Student: What is the target?

Tutor: It is the C-terminal domain of a TetR family regulator from Microbacterium. The site is a mostly helical surface of aromatic and aliphatic side chains bordered by charged ones.

Student: The target sequence is MRCSCEAVPAAHPAHDYFATRFANALEYFTELFRLAQVDGDLPADRDPVHEATWLIAMWDGLQYQWLYDRERLDIATHLRAHLDDVLPPR

The starting binder, a nanobody, is QVQLVESGGGLVQAGGSLRLSCAASGYIDEFFAVGWYRQAPGKERELVAGIILVTDQPYYADSVKGRFTISRDNAKNTVYLQMNSLKPEDTAVYYCAALDLSSRYTMYWGQGTQVTVSS

The two are predicted to dock like this:
């Protein structure tokens, strides 16, 4: 499934730039969730790739909503609540 | 636009300690995550320690857990890596990195600082 609101077609001059940055962020968070799993904070039955994908999707979705409700939406509060659920504080 | 400058590398005997610093030109609270990578000759760059700033929780690669500690000082706009009980296999160029999701996944990198651990 392609996100039409942020997607850049493959032939677009900026496509490789954004695709590379997206891939770097996905890889960074995947590795971070792997480290959290080694630490025991992420349960062994969770998939670090799935969790990284979900976090990025949540971030993008919250930013999209924020464009229409900047005064009431607090992105950091929602991200913290999600991360505290997935990676409970020690 | 944001610059990261590492310092504190050098030559140290096995069992020794070093503290790396990463000074940022902007507030580190603007980044979603900050971490330390390393790259040894002939190997790919690997994340050895990271912080998710929104939760302020640190995470470590198994190879450094218990020996390395990542921390930050917001007043100094600096992230640290305290490296204790150093081993020859810790020899690498160490890079500070910050990921800013609000600028469409911009990743800022420092220039790197060499750490050499002799046996």
């Amino acid at each position: 499934m392609r996100c039409s609101c942020e997607a850049v077609p493959a032939a677009h001059p900026a496509h490789d730039y954004f695709a590379t940055r997206f891939a770097n962020a996905l890889e960074y968070f995947t590795e971070l969730f792997r480290l959290a799993q080694v630490d025991g904070d992420l349960p062994a039955d969770r998939d670090p790739v799935h969790e990284a994908t979900w976090l990025i999707a949540m971030w993008d979705g919250l930013q999209y909503q924020w464009l229409y409700d900047r005064e009431r939406l607090d992105i950091a509060t929602h991200l913290r609540a999600h991360l505290d659920d997935v990676l409970p504080p020690r | 636009q944001v610059q990261l400058v590492e310092s504190g590398g050098g030559l140290v005997q096995a069992g020794g300690s070093l503290r790396l610093s990463c000074a940022a030109s902007g507030y580190i609270d603007e980044f979603f995550a900050v971490g330390w990578y390393r790259q040894a000759p002939g190997k790919e760059r690997e994340l050895v320690a990271g912080i998710i700033l929104v939760t302020d929780q640190p995470y470590y690669a198994d190879s450094v857990k218990g020996r390395f500690t990542i921390s930050r000082d917001n007043a100094k706009n600096t992230v640290y890596l305290q490296m204790n009980s150093l081993k020859p296999e810790d020899t690498a160029v160490y890079y500070c990195a910050a990921l800013d999701l609000s600028s469409r996944y911009t990743m800022y990198w420092g220039q790197g600082t060499q750490v050499t651990v002799s046996s």

How do we judge edits?

Tutor: Every structure and outcome is computed by a predictive model, and none is measured. Each step is compared with the parent, the best design so far. Numbering runs sequentially along each chain, with no antibody scheme.

Student: Do V54K and T106Q compromise recognition of the target?

Tutor: Yes, predicted recognition is compromised. In CDR2, V54 rests against target A76 and R80, with a backbone hydrogen bond to R80. Lysine only grazes that arginine, perhaps repelled by it. Q106 in CDR3 retains the hydrogen bond to target R21, so I suspect the lysine.

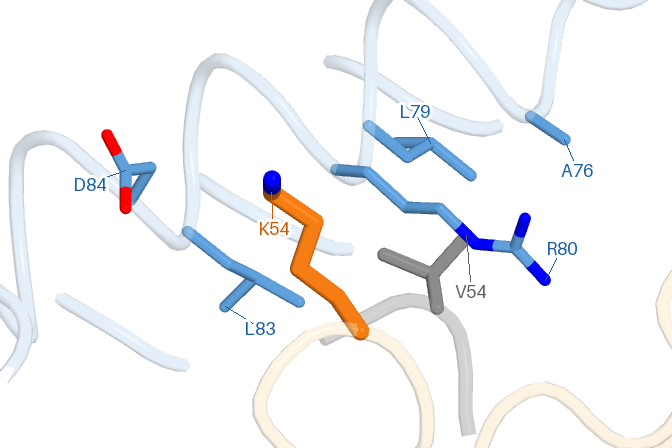
V54K near target A76 and R80, with the old side chain gray, the new one orange and target residues blue. Each close-up shows one of several predicted models, with close polar atoms joined by dashes; the text counts only contacts that most of the models share.

Student: Do V54I, Y59F and L99Y make the binder weaker?

Tutor: Not weaker, just about equivalent in the model. I54 keeps valine's contacts and adds target L79. F59, also in CDR2, trades target D41 for L87, while Y99 in CDR3 covers target A25, Y28 and F29 as leucine does. Similarly greasy side chains seem to do similar jobs. The parent stays.

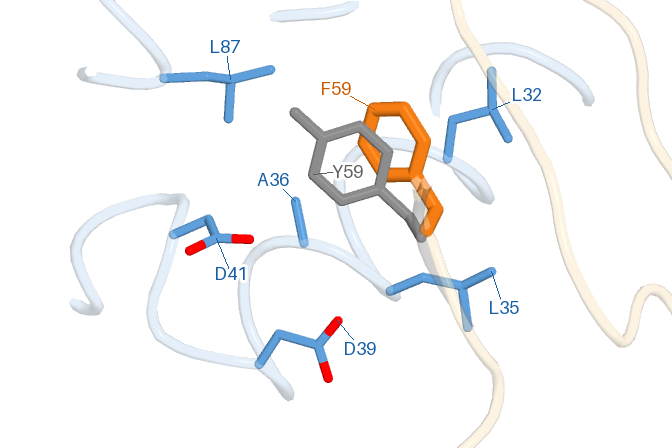
Y59F among target L32, L35, D41 and L87.

Student: Judge V54E with S103A: does binding drop?

Tutor: Yes, predicted binding drops. E54 forms a salt bridge with target R80 but gives up valine's packing and backbone bond. A103 loses a faint touch on target R21, and binder L101 loses its backbone bond to target W59. Charge pairing apparently cannot cover those losses.

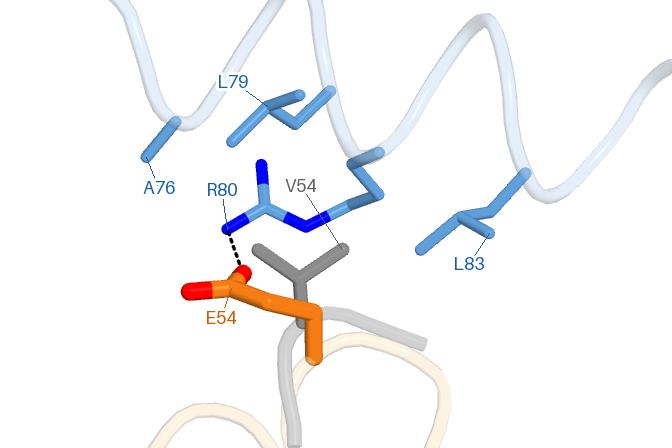
V54E beside target A76 and R80.

Student: Should Y59R with R104F keep, gain or lose binding?

Tutor: It is likely to gain binding. R59 preserves tyrosine's packing on target L32, L35 and A36 and adds salt bridges to D39 and D41, although target R90 is close. In CDR3, R104 hardly reaches the target, whereas phenylalanine settles against its S4, F18, R21 and F22. Either edit could help, and both enter the parent.

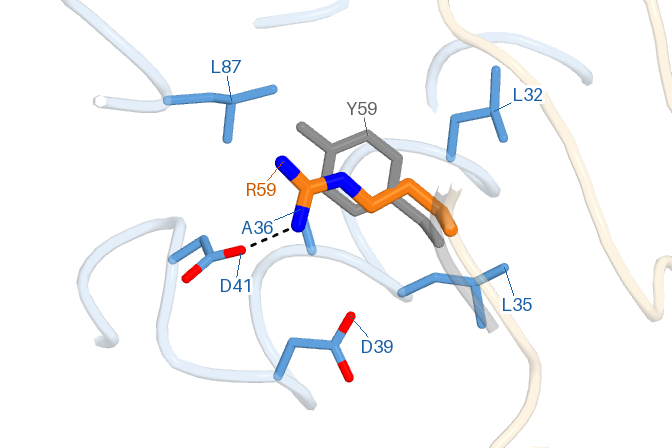
Y59R with target L32, L35, D39 and D41.

Student: What is your verdict on G35L, L101V and S103D?

Tutor: Neutral; predicted binding is roughly flat, so the parent stands. L35 in the binder's CDR1 reaches target L32, and D103 swaps a backbone bond to target R21 for a salt bridge. V101 still bonds to target W59 but packs against A76 instead of F29 and W59. The pose shifts too, blurring each edit's effect.

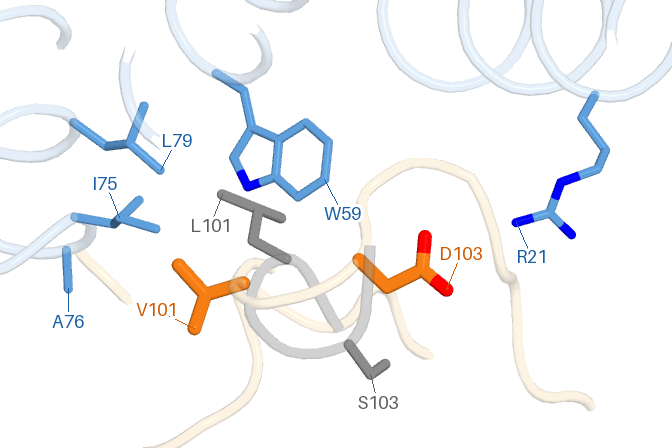
L101V and S103D near target R21, W59 and A76, with the old binder laid onto the new pose.

Student: Do P58T and R59Y compromise recognition?

Tutor: Yes, predicted recognition suffers badly. T58 only brushes target D39, where proline has no stable contact. Tyrosine at 59 forfeits the salt bridges to target D39 and D41 and the packing on L32. That suggests arginine suits this acidic edge, though removing proline may also disturb CDR2.

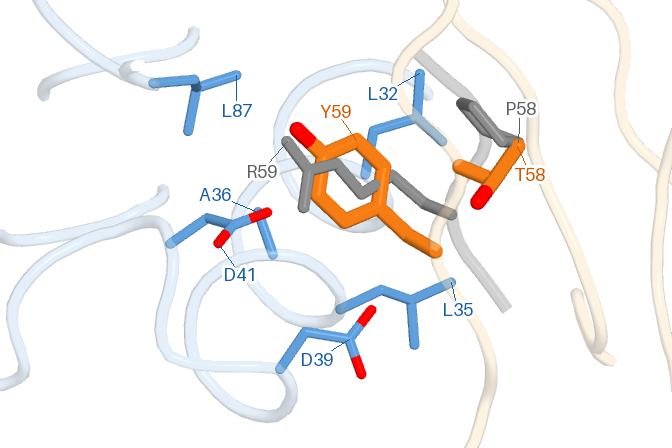
R59Y and P58T near target L35, D39 and D41.

Student: Would S102I with S103N be a weaker binder?

Tutor: Yes, weaker by prediction. Unlike the loosely touching serine, I102 packs against target W66 and makes a backbone bond to Q63. But N103 loses the backbone bond to target R21, and binder F31 leaves target W59, I75 and A76. The losses may outweigh the gains.

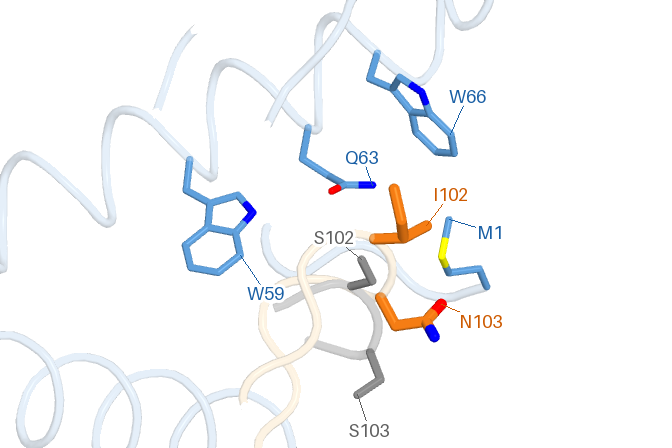
S102I and S103N near target M1, Q63 and W66.

Student: Judge I52G with L99N: does binding drop?

Tutor: Yes, it drops steeply in the model. Glycine in CDR2 abandons isoleucine's hold on target L32 and L83. Polar N99 merely skims target Y28 and F29, where leucine packs well. Both edits strip cover from hydrophobic surface, a plausible cause, though their shares are unknown.

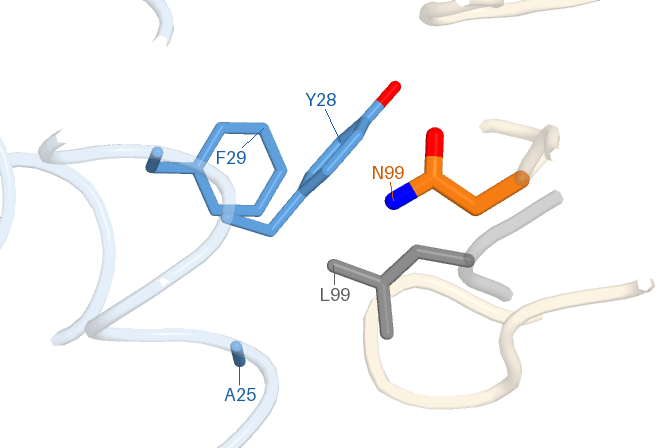
L99N facing target A25, Y28 and F29.

Student: Is L101P with Y105L expected to keep, gain or lose binding?

Tutor: It is likely to lose binding. Proline, which has no amide hydrogen, loses the backbone bond to target W59 along with the F29 contact. Leucine at 105 cannot make tyrosine's hydrogen bonds to target D60 and the I56 backbone, and no longer reaches R21 or F22.

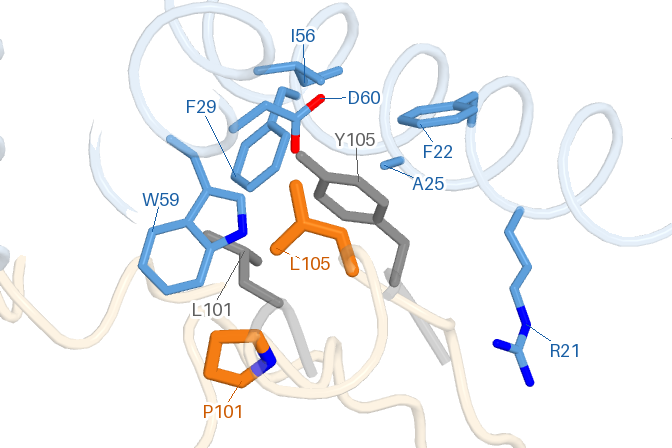
Y105L and L101P among target F22, I56, W59 and D60.

Student: What verdict do F31Y, L53V and V54A get?

Tutor: Favourable; predicted binding goes up, and all three join the parent. Y31 in CDR1 stays on target W59, I75 and A76, while V53 lets go of target F29. A54 packs only on target L79 but gains a backbone bond to R80, and binder L101 now reaches L79 too. Smaller side chains may let the loops settle, but the contacts offer no clear explanation.

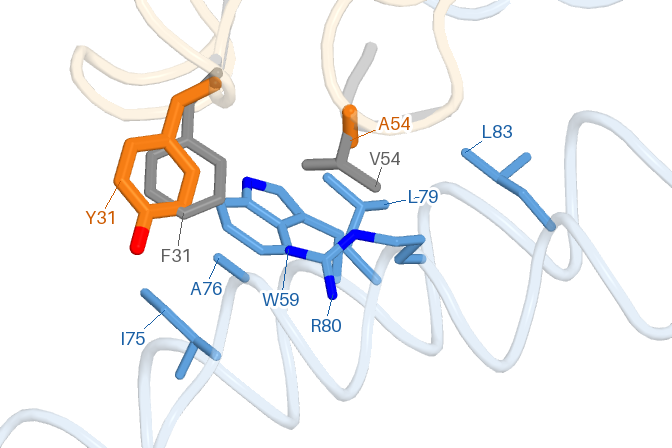
F31Y and V54A near target W59, I75, L79 and R80.

Student: Do L99T and S102P compromise recognition?

Tutor: Yes, severely, the model predicts. T99 still meets target Y28 and F29 but no longer A25. P102 gains packing on target W59, yet may constrain CDR3 awkwardly. Elsewhere, binder R59 slips off target L32. As with asparagine, a more polar residue at 99 accompanies a large loss.

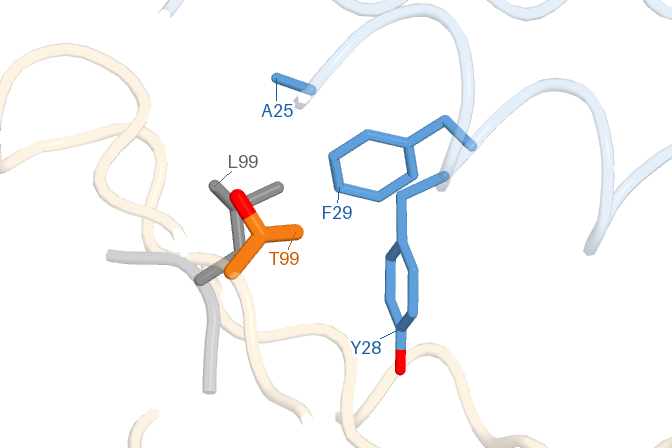
L99T beside target A25, Y28 and F29.

Student: Do R59Q and Y105W weaken the binder?

Tutor: No, it is predicted to be about equivalent, and the parent is unchanged. Q59 replaces the salt bridges with a hydrogen bond to target D41. W105 keeps the bond to target D60 and trades F22 for F29. Either both are tolerated or one offsets the other.

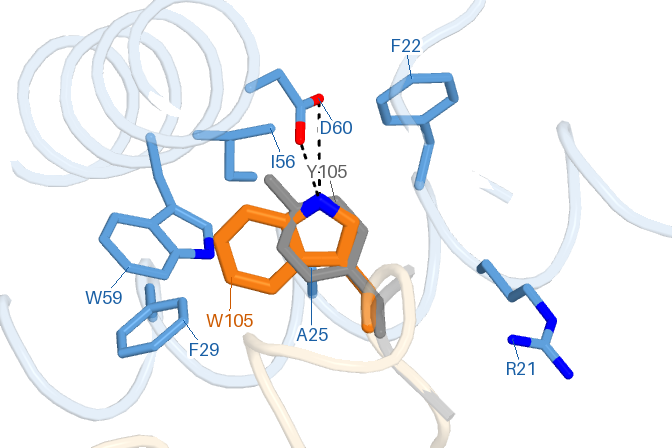
Y105W among target F22, F29, W59 and D60.

Student: Judge R59I with L99R: does binding drop?

Tutor: Yes, predicted binding falls sharply, and the model cannot place the binder reliably. With no new contacts to read, I can only infer: isoleucine cannot pair with target D39 and D41, and arginine brings charge to leucine's nonpolar seat on target A25, Y28 and F29.

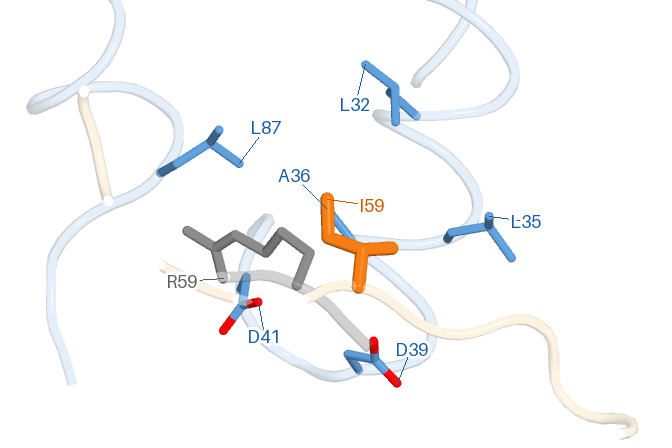
R59I and target L32, L35, D39 and D41.

Student: Should G35A, S102D and S103R keep, gain or lose binding?

Tutor: They are likely to lose it. Binder A35 packs against target Y28, D102 forms a salt bridge with target R2, and R103 retains the backbone bond to target R21. However, framework residues Y37, L47 and D62 lose contact with target Y28, L35 and V38 respectively, which may cost more.

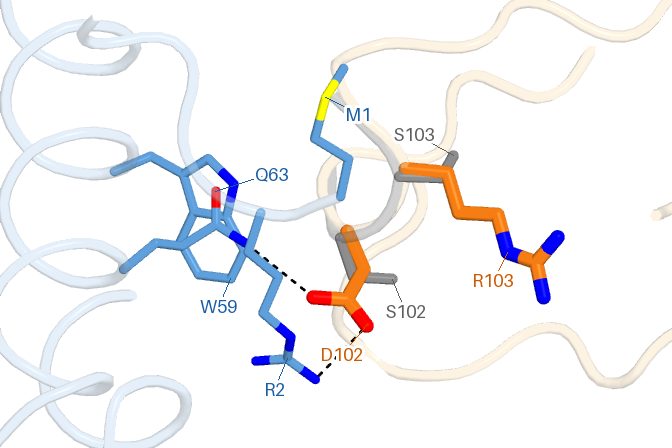
S102D and S103R near target R2, W59 and Q63.

Student: And the verdict on L101W with F104Q?

Tutor: Strongly unfavourable; predicted binding goes far down. W101 keeps leucine's contacts and adds target L55. Q104 bonds to the backbone of target S4 but stops packing on R21 and F22. Losing the ring is the visible cost, though the bulky tryptophan could contribute.

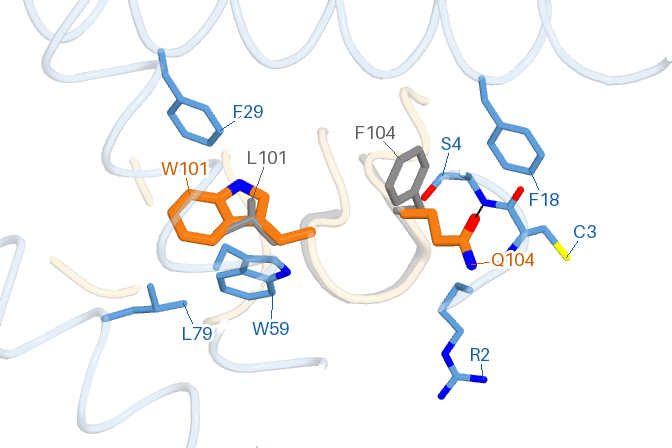
L101W and F104Q near target S4, F18, F29 and W59.

Student: Do S102M and S103T compromise recognition?

Tutor: No, predicted recognition improves, and both are carried forward. Where serine hardly touches, flexible M102 lies across target W59, W66 and I75. T103 preserves the backbone bond to target R21, which is lost in the earlier isoleucine and asparagine pairing. Adding hydrophobic cover while keeping that bond may explain the gain.

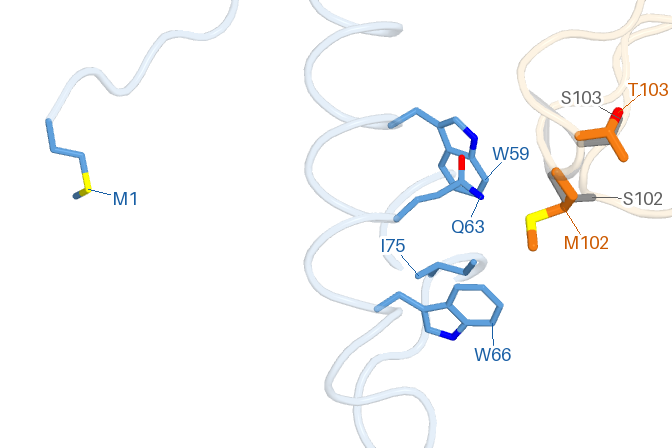
S102M and S103T near target W59, W66 and I75.

Student: Do I52L and R59K make a weaker binder?

Tutor: Yes, a weaker one is predicted. L52 touches target F29, L32 and L83 just as isoleucine does. K59 keeps the salt bridge to target D41 but not D39. Arginine's broader charged group may span them better, though leucine's different shape could matter too.

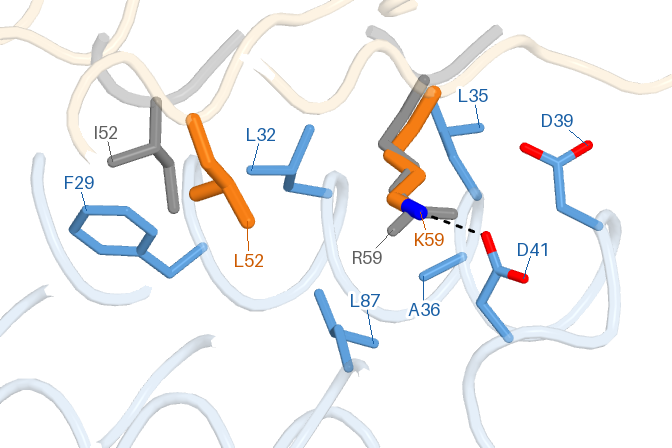
R59K and I52L among target F29, L32, D39 and D41.

Student: Which design is best overall?

Tutor: The one carrying F31Y, L53V, V54A, Y59R, S102M, S103T and R104F. It is predicted to bind far better than the start, with a confidently modelled interface.

Its sequence is QVQLVESGGGLVQAGGSLRLSCAASGYIDEYFAVGWYRQAPGKERELVAGIIVATDQPRYADSVKGRFTISRDNAKNTVYLQMNSLKPEDTAVYYCAALDLMTFYTMYWGQGTQVTVSS

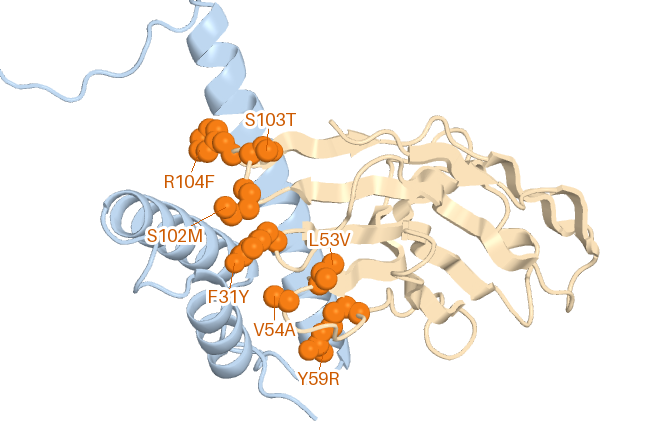
The final complex, with the target pale blue, the binder pale orange and side chains that differ from the start as orange spheres.

Student: So what does this target want from a binder?

Tutor: The predictions favour broad hydrophobic cover, though edits always come in groups, so single preferences are inferences. Binder positions 52 and 99 suit sizeable nonpolar side chains over target Y28, F29, L32 and L83. Around target W59, the favoured set is an aromatic at 31, leucine at 101 and methionine at 102. Phenylalanine at 104 covers target F18 and F22, and 105 suits an aromatic that can hydrogen bond to target D60.

For polar contacts, they favour arginine at binder 59 facing target D39 and D41, with glutamine a possible substitute, and threonine at 103 keeping its backbone bond to target R21. They disfavour charge at 54, glycine at 52, polar residues at 99 or 104, proline at 101 or 102, and new salt bridges bought at the expense of packing.